Our target was a DUF3253 domain-containing protein from Methylobacterium: MSDHEMDERPWSPTHAQCREIRAVAAGKAAPRNFNAARVREELCRRGMLRREGSDPVRHRLTERGRLAADILVVPED

We started from this helical minibinder: SRKKRLKKIRKKALMKLAKKLFSLSSKKAKLAVVRKLKKKYKKLVAANAGIKDPDVIAKTRLYKSMVKQFNIIEKRLLQ

Modelled complex:
């Protein structure tokens, strides 16, 4: 699992990826549905999230993911 | 509204910054980009100092919020 293909292409965050980074940063460790889970796996391949545990899978931010959250998660006024 | 439009502009600028930073291979290169942007936005704030036009005031608040965000990003990069 951890030795699966990593996505090393330049990263252009999508709206869905930003949504999931925001959710994990806010403490939503488990994805809310199948689409969220799929997006989080893309983020794992990007090195932004790592899997924590199994059955059910949960996610946490990596160091790269924390940087992404600092850039992309904008406080509301 | 003006506030909503400016928030979208800020969000778009930060998305562009994310794409840039994650295309760079070194922390040093990332820091240089963030510091250059911070300096640019600080100059924009200074250029608008004392101007009472409501549109200029709103833009200056945007520029200040961008400097704040760049400080956060810089601190993360230095960890």
């Amino acid at each position: 699992m951890s030795d699966h293909e990593m996505d090393e292409r330049p990263w252009s965050p999508t709206h869905a990826q930003c949504r999931e980074i925001r959710a994990v940063a806010a403490g939503k460790a488990a994805p809310r549905n199948f689409n969220a889970a799929r997006v989080r796996e893309e983020l794992c391949r990007r090195g932004m999230l790592r899997r924590e545990g199994s059955d059910p899978v949960r996610h946490r931010l990596t160091e790269r993911g924390r940087l992404a959250a600092d850039i992309l998660v904008v406080p509301e006024d | 509204s003006r506030k909503k439009r400016l928030k979208k502009i800020r969000k778009k600028a930060l998305m562009k910054l994310a794409k840039k930073l994650f295309s760079l291979s070194s922390k040093k290169a990332k820091l240089a980009v963030v510091r250059k942007l911070k300096k640019k936005y600080k100059k924009l704030v200074a250029a608008n100092a004392g101007i009472k036009d409501p549109d200029v005031i709103a833009k200056t608040r945007l520029y200040k919020s961008m400097v704040k965000q760049f400080n956060i990003i810089e601190k993360r990069l230095l960890q």

The site on the target combined a loop, W11 to T14, with helical H15, C18 and R22, loop residue M48, and a largely helical stretch from R64 to P75. The binder faced it with its first and third helices. All the structures and binding effects I describe were computed, not measured.

The first step paired K7Q with F22W in the binder's first helix. K7 had no steady contact, while F22 lay against target W11, M48, R64, L67 and A68. The binder bearing both was predicted to far underperform the running best. No reliable pose emerged. Tryptophan may have been too bulky for that pocket, though K7Q could have contributed.

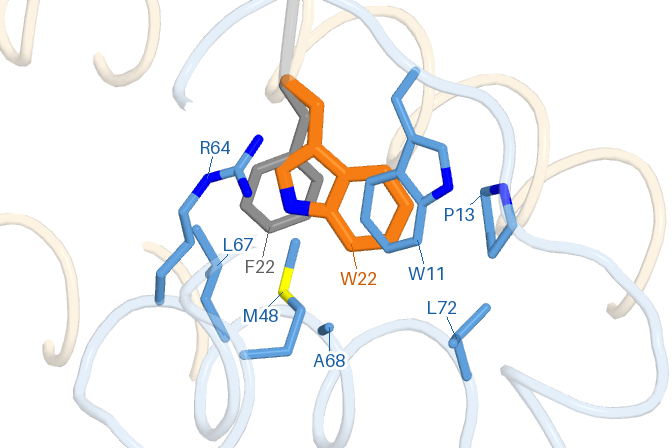
F22W near target W11, M48, R64, L67 and A68, with the old side chain gray, the new one orange and target residues blue. Each close-up shows one of several predicted models, with close polar atoms joined by dashes; the description keeps to bonds found in a majority of the models.

Next came L44K and I73V. L44, in the second helix, had no lasting contact; I73, in the third, touched target D70 and I71. Predicted binding under the pair was preserved, and we kept the running best. Valine held both contacts, so isoleucine's extra carbon seemed dispensable, and K44 found no partner.

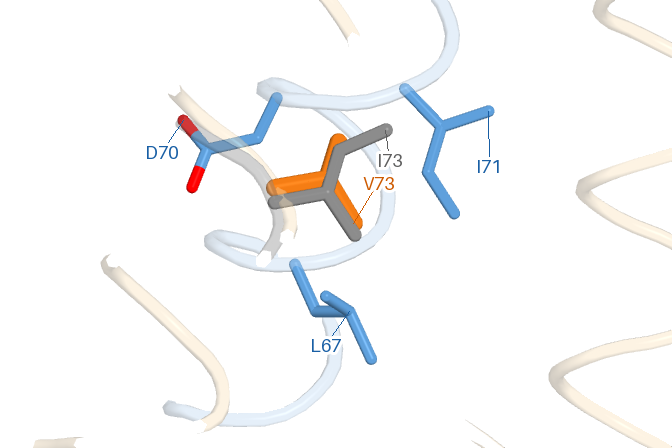
I73V beside target L67, D70 and I71.

F70H changed a third-helix residue with no steady hold on the target. Computationally, the binder carrying it bound favorably compared with the running best, and took its place. Histidine made no stable contact either, so the interface did not explain the gain.

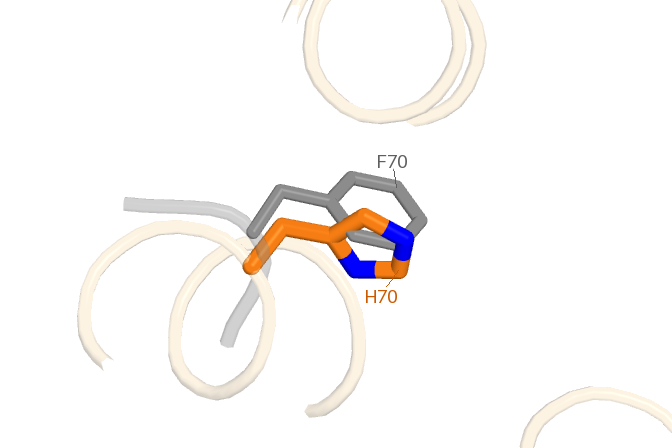
F70H, with no target residue close enough to draw.

We then tried R10K with I73Y. R10, in the first helix, rested on target V74, and I73 on target D70 and I71. The pair was likely a major setback for predicted binding. The model found no convincing pose. A tyrosine ring may have crowded a spot where valine had fitted, although R10K was not tested separately.

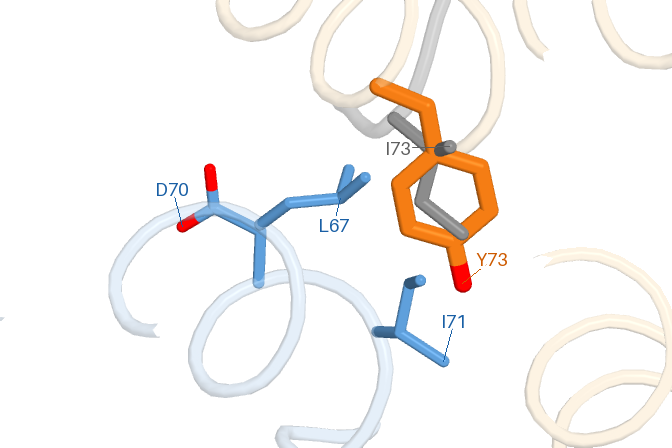
I73Y beside target L67, D70 and I71.

L77I altered a leucine near the end of the third helix that touched target L67. Benchmarked against the running best, the variant ranked far lower for predicted binding. Isoleucine lost that contact. Binder F22 gained a backbone hydrogen bond to target W11, but binder K11, M15 and L17 let go of target H15, T14 and I71, respectively. Branching nearer the backbone perhaps spoiled the fit and shifted the whole binder.

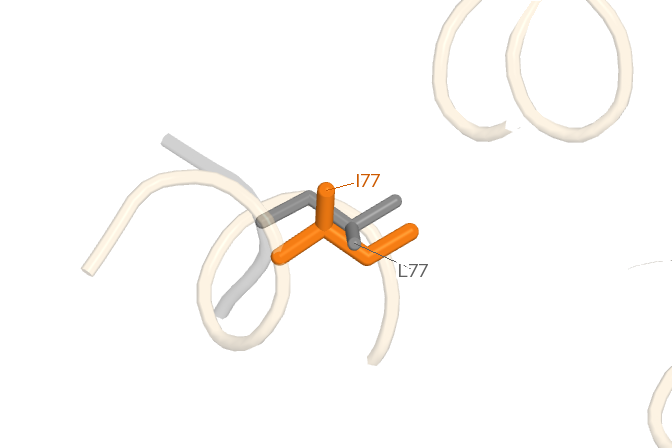
L77I, with the old binder laid onto the new pose and no target residue within drawing range.

V56T involved a third-helix valine with no regular target contact. The binder bearing it underperformed the running best in the prediction. Threonine also stayed clear, yet binder K11, L14 and M15 lost their links to target H15, V74 and T14. The polar hydroxyl may have unsettled the binder's own packing.

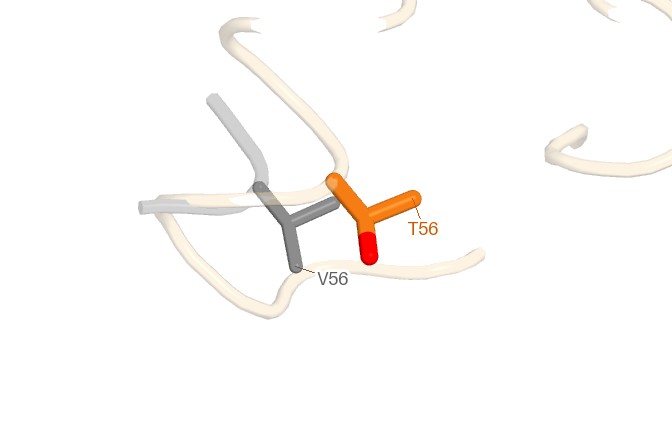
V56T, with no target residue nearby to show.

The next step combined L14Y and R76Y. First-helix L14 touched target V74. Third-helix R76 lay along target L67 and the like-charged R66, and formed a salt bridge with target D70. Modelled binding under these replacements was severely impaired. No trustworthy pose remained. Tyrosine could not supply the salt bridge, a plausible cause, but added bulk at 14 might also have mattered.

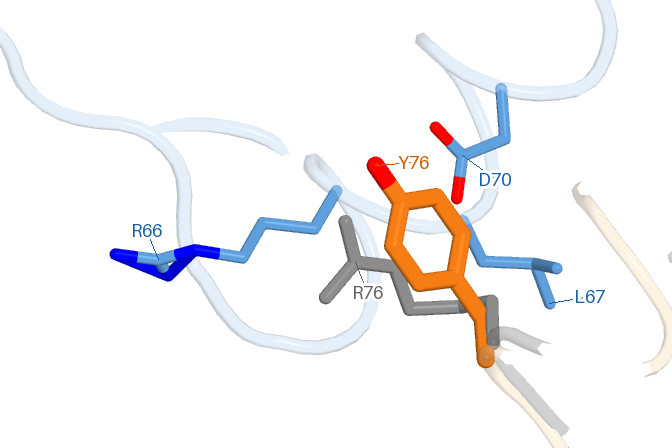
R76Y laid onto the earlier pose, with target R66, L67 and D70.

Q69D replaced a third-helix glutamine that hydrogen-bonded to the backbone of target D70 and touched target V74. Computationally, this binder bound very unfavorably compared with the running best. Its placement was uncertain. Aspartate is shorter, cannot donate a hydrogen bond to a backbone carbonyl, and may have been repelled by target D70.

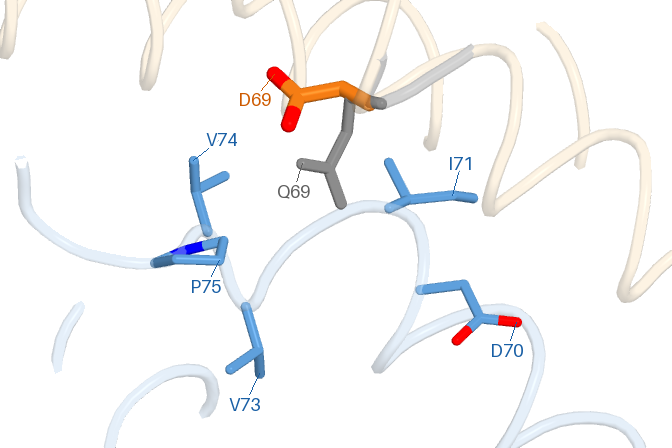
Q69D laid onto the earlier pose, with target D70, I71, V73, V74 and P75.

We returned to I73V, now alone, at the isoleucine touching target D70 and I71. It was likely an improvement in predicted binding, and joined F70H in the running best. Valine kept both contacts, while binder R76 moved away from target R66 and binder L14 left target V74. Eased repulsion between the arginines may have helped. The earlier tie could have reflected L44K or the absence of F70H.

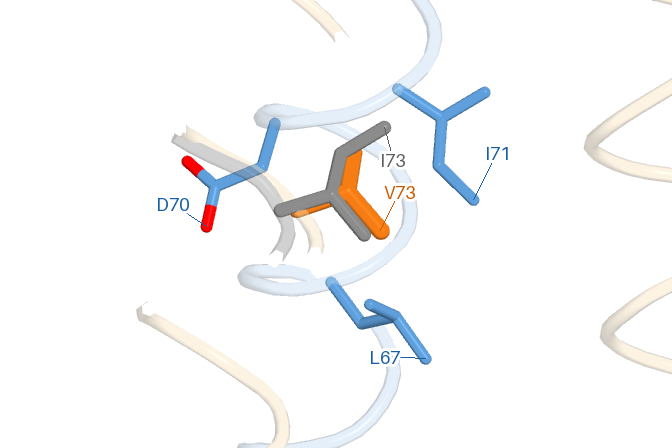
I73V against target L67, D70 and I71.

K11E and F22M came together in the first helix. K11 hydrogen-bonded to target H15, and F22 occupied the pocket around target W11, M48 and L67. Against the running best, the variant ranked higher for predicted binding, and both replacements were carried forward. E11 formed a salt bridge with target R22. M22 kept all the pocket contacts and added a hydrogen bond, through backbone, with target R64. Elsewhere, binder K19 and K68 reached target P13 and P75, and binder Q69 bonded to the backbone of target I71, while binder A18 left target L72. Charge pairing and methionine's flexibility were both plausible benefits, but neither was isolated.

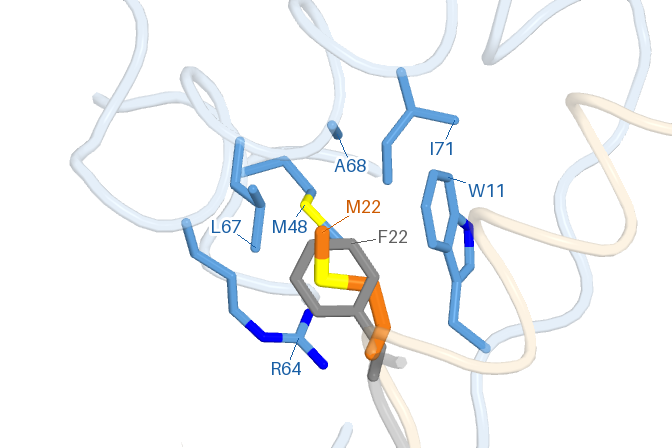
F22M among target W11, M48, R64, L67, A68 and I71.

K19A shortened a first-helix lysine lying on target S12 and P13. The binder bearing it was predicted to perform like the running best, which we retained. Alanine only grazed target W11 and P13, and binder K68 lost target P75, suggesting that these peripheral contacts contributed little.

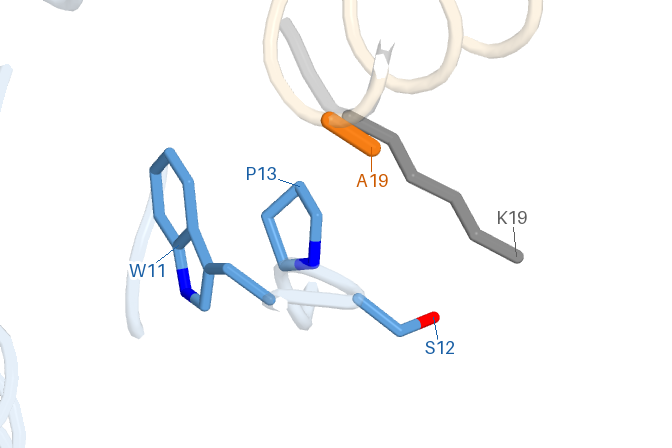
K19A near target W11, S12 and P13.

Then came Q69N with I72Y, both in the third helix. Q69 now hydrogen-bonded to the backbone of target D70, I71 and V73, and I72 touched target D70 and P75. Computed binding under the pair was badly impaired. There was no dependable pose. Asparagine may have fallen short of the backbone, tyrosine may have clashed, or both.

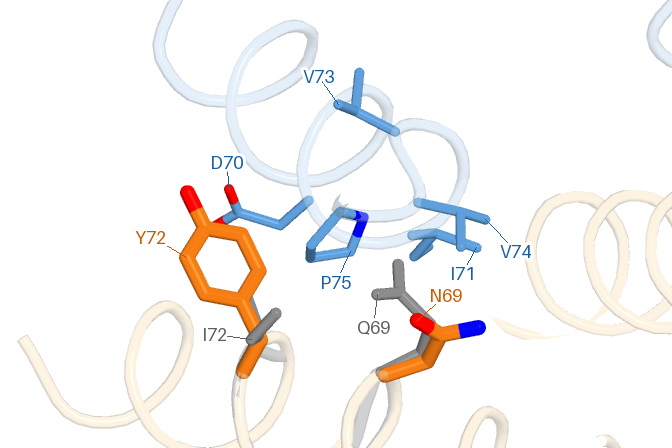
Q69N and I72Y laid onto the earlier pose, with target D70, I71, V73, V74 and P75.

K19Q revisited the lysine on target S12 and P13. In the model, this binder bound far less favorably than the running best. Glutamine kept those contacts and added a hydrogen bond to the backbone of target P13, but binder M15 lost target P13 and T14, and binder M22 stopped packing against target R64. Since alanine had been tolerated, the new bond perhaps pulled the helix out of position.

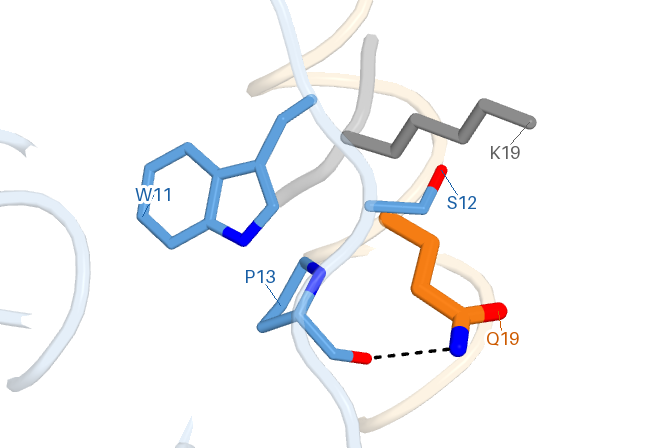
K19Q near target W11, S12 and P13.

M15W replaced a first-helix methionine nestled among target P13, T14, H15 and C18. It was likely a serious setback for modelled binding. The complex could not be placed with confidence. A broad, rigid ring probably failed to fit where a slender chain had.

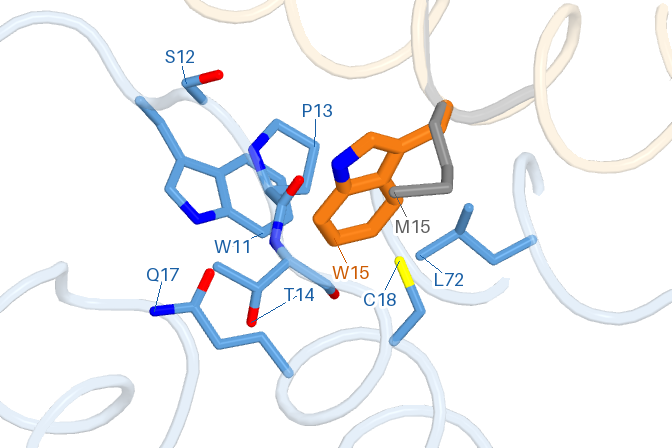
M15W laid onto the earlier pose, with target W11, P13, T14, C18 and L72.

We also combined M22Q with Q69I. M22 sat in the pocket around target W11, M48 and L67, and Q69 bonded to the target's backbone. Benchmarked against the running best, the variant ranked far lower for predicted binding. No credible pose was found. One replacement put a polar amide in a mostly greasy pocket and the other removed a hydrogen-bonding amide; either might have sufficed.

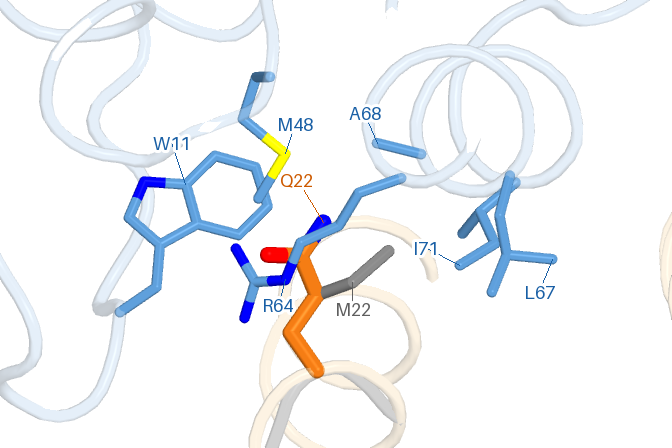
M22Q laid onto the earlier pose, with target W11, M48, R64, L67, A68 and I71.

L17V trimmed a first-helix leucine touching target I71. The binder bearing it was expected to underperform the running best. Valine still reached I71, but binder A18 lost that same residue and binder Q69 lost target V74. The shorter, branched side chain may have loosened the surrounding packing.

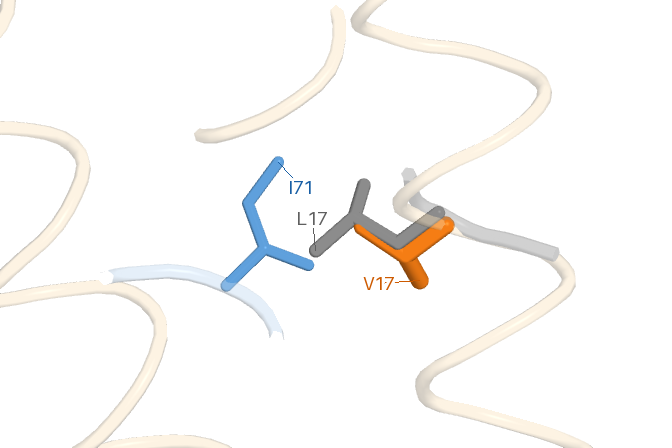
L17V beside target I71.

The best design overall carried K11E, F22M, F70H and I73V, and ranked far above the start for predicted binding: SRKKRLKKIREKALMKLAKKLMSLSSKKAKLAVVRKLKKKYKKLVAANAGIKDPDVIAKTRLYKSMVKQHNIVEKRLLQ

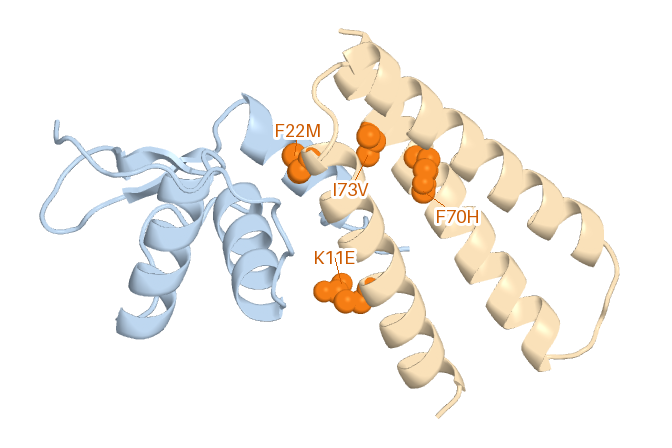
The whole final complex, with the target pale blue, the binder pale orange and side chains differing from the start as orange spheres.

So what did this target want? The predictions favored snug nonpolar side chains on the binder: methionine at 15 by target P13 and C18, leucine at 17 and valine at 73 on target I71, and leucine at 77 on target L67. They favored methionine at 22, in the pocket by target W11, together with glutamate at 11 facing target R22. Glutamine at 69 held the target's backbone, and arginine at 76 paired with target D70. Away from the interface, histidine at 70 and valine at 56 were preferred.

The predictions argued against glutamine at 19, shortening 17, isoleucine at 77, and large aromatic replacements at the interface, although only M15W tested such a ring alone. Every variant that gave up the binder's Q69 also fared far worse.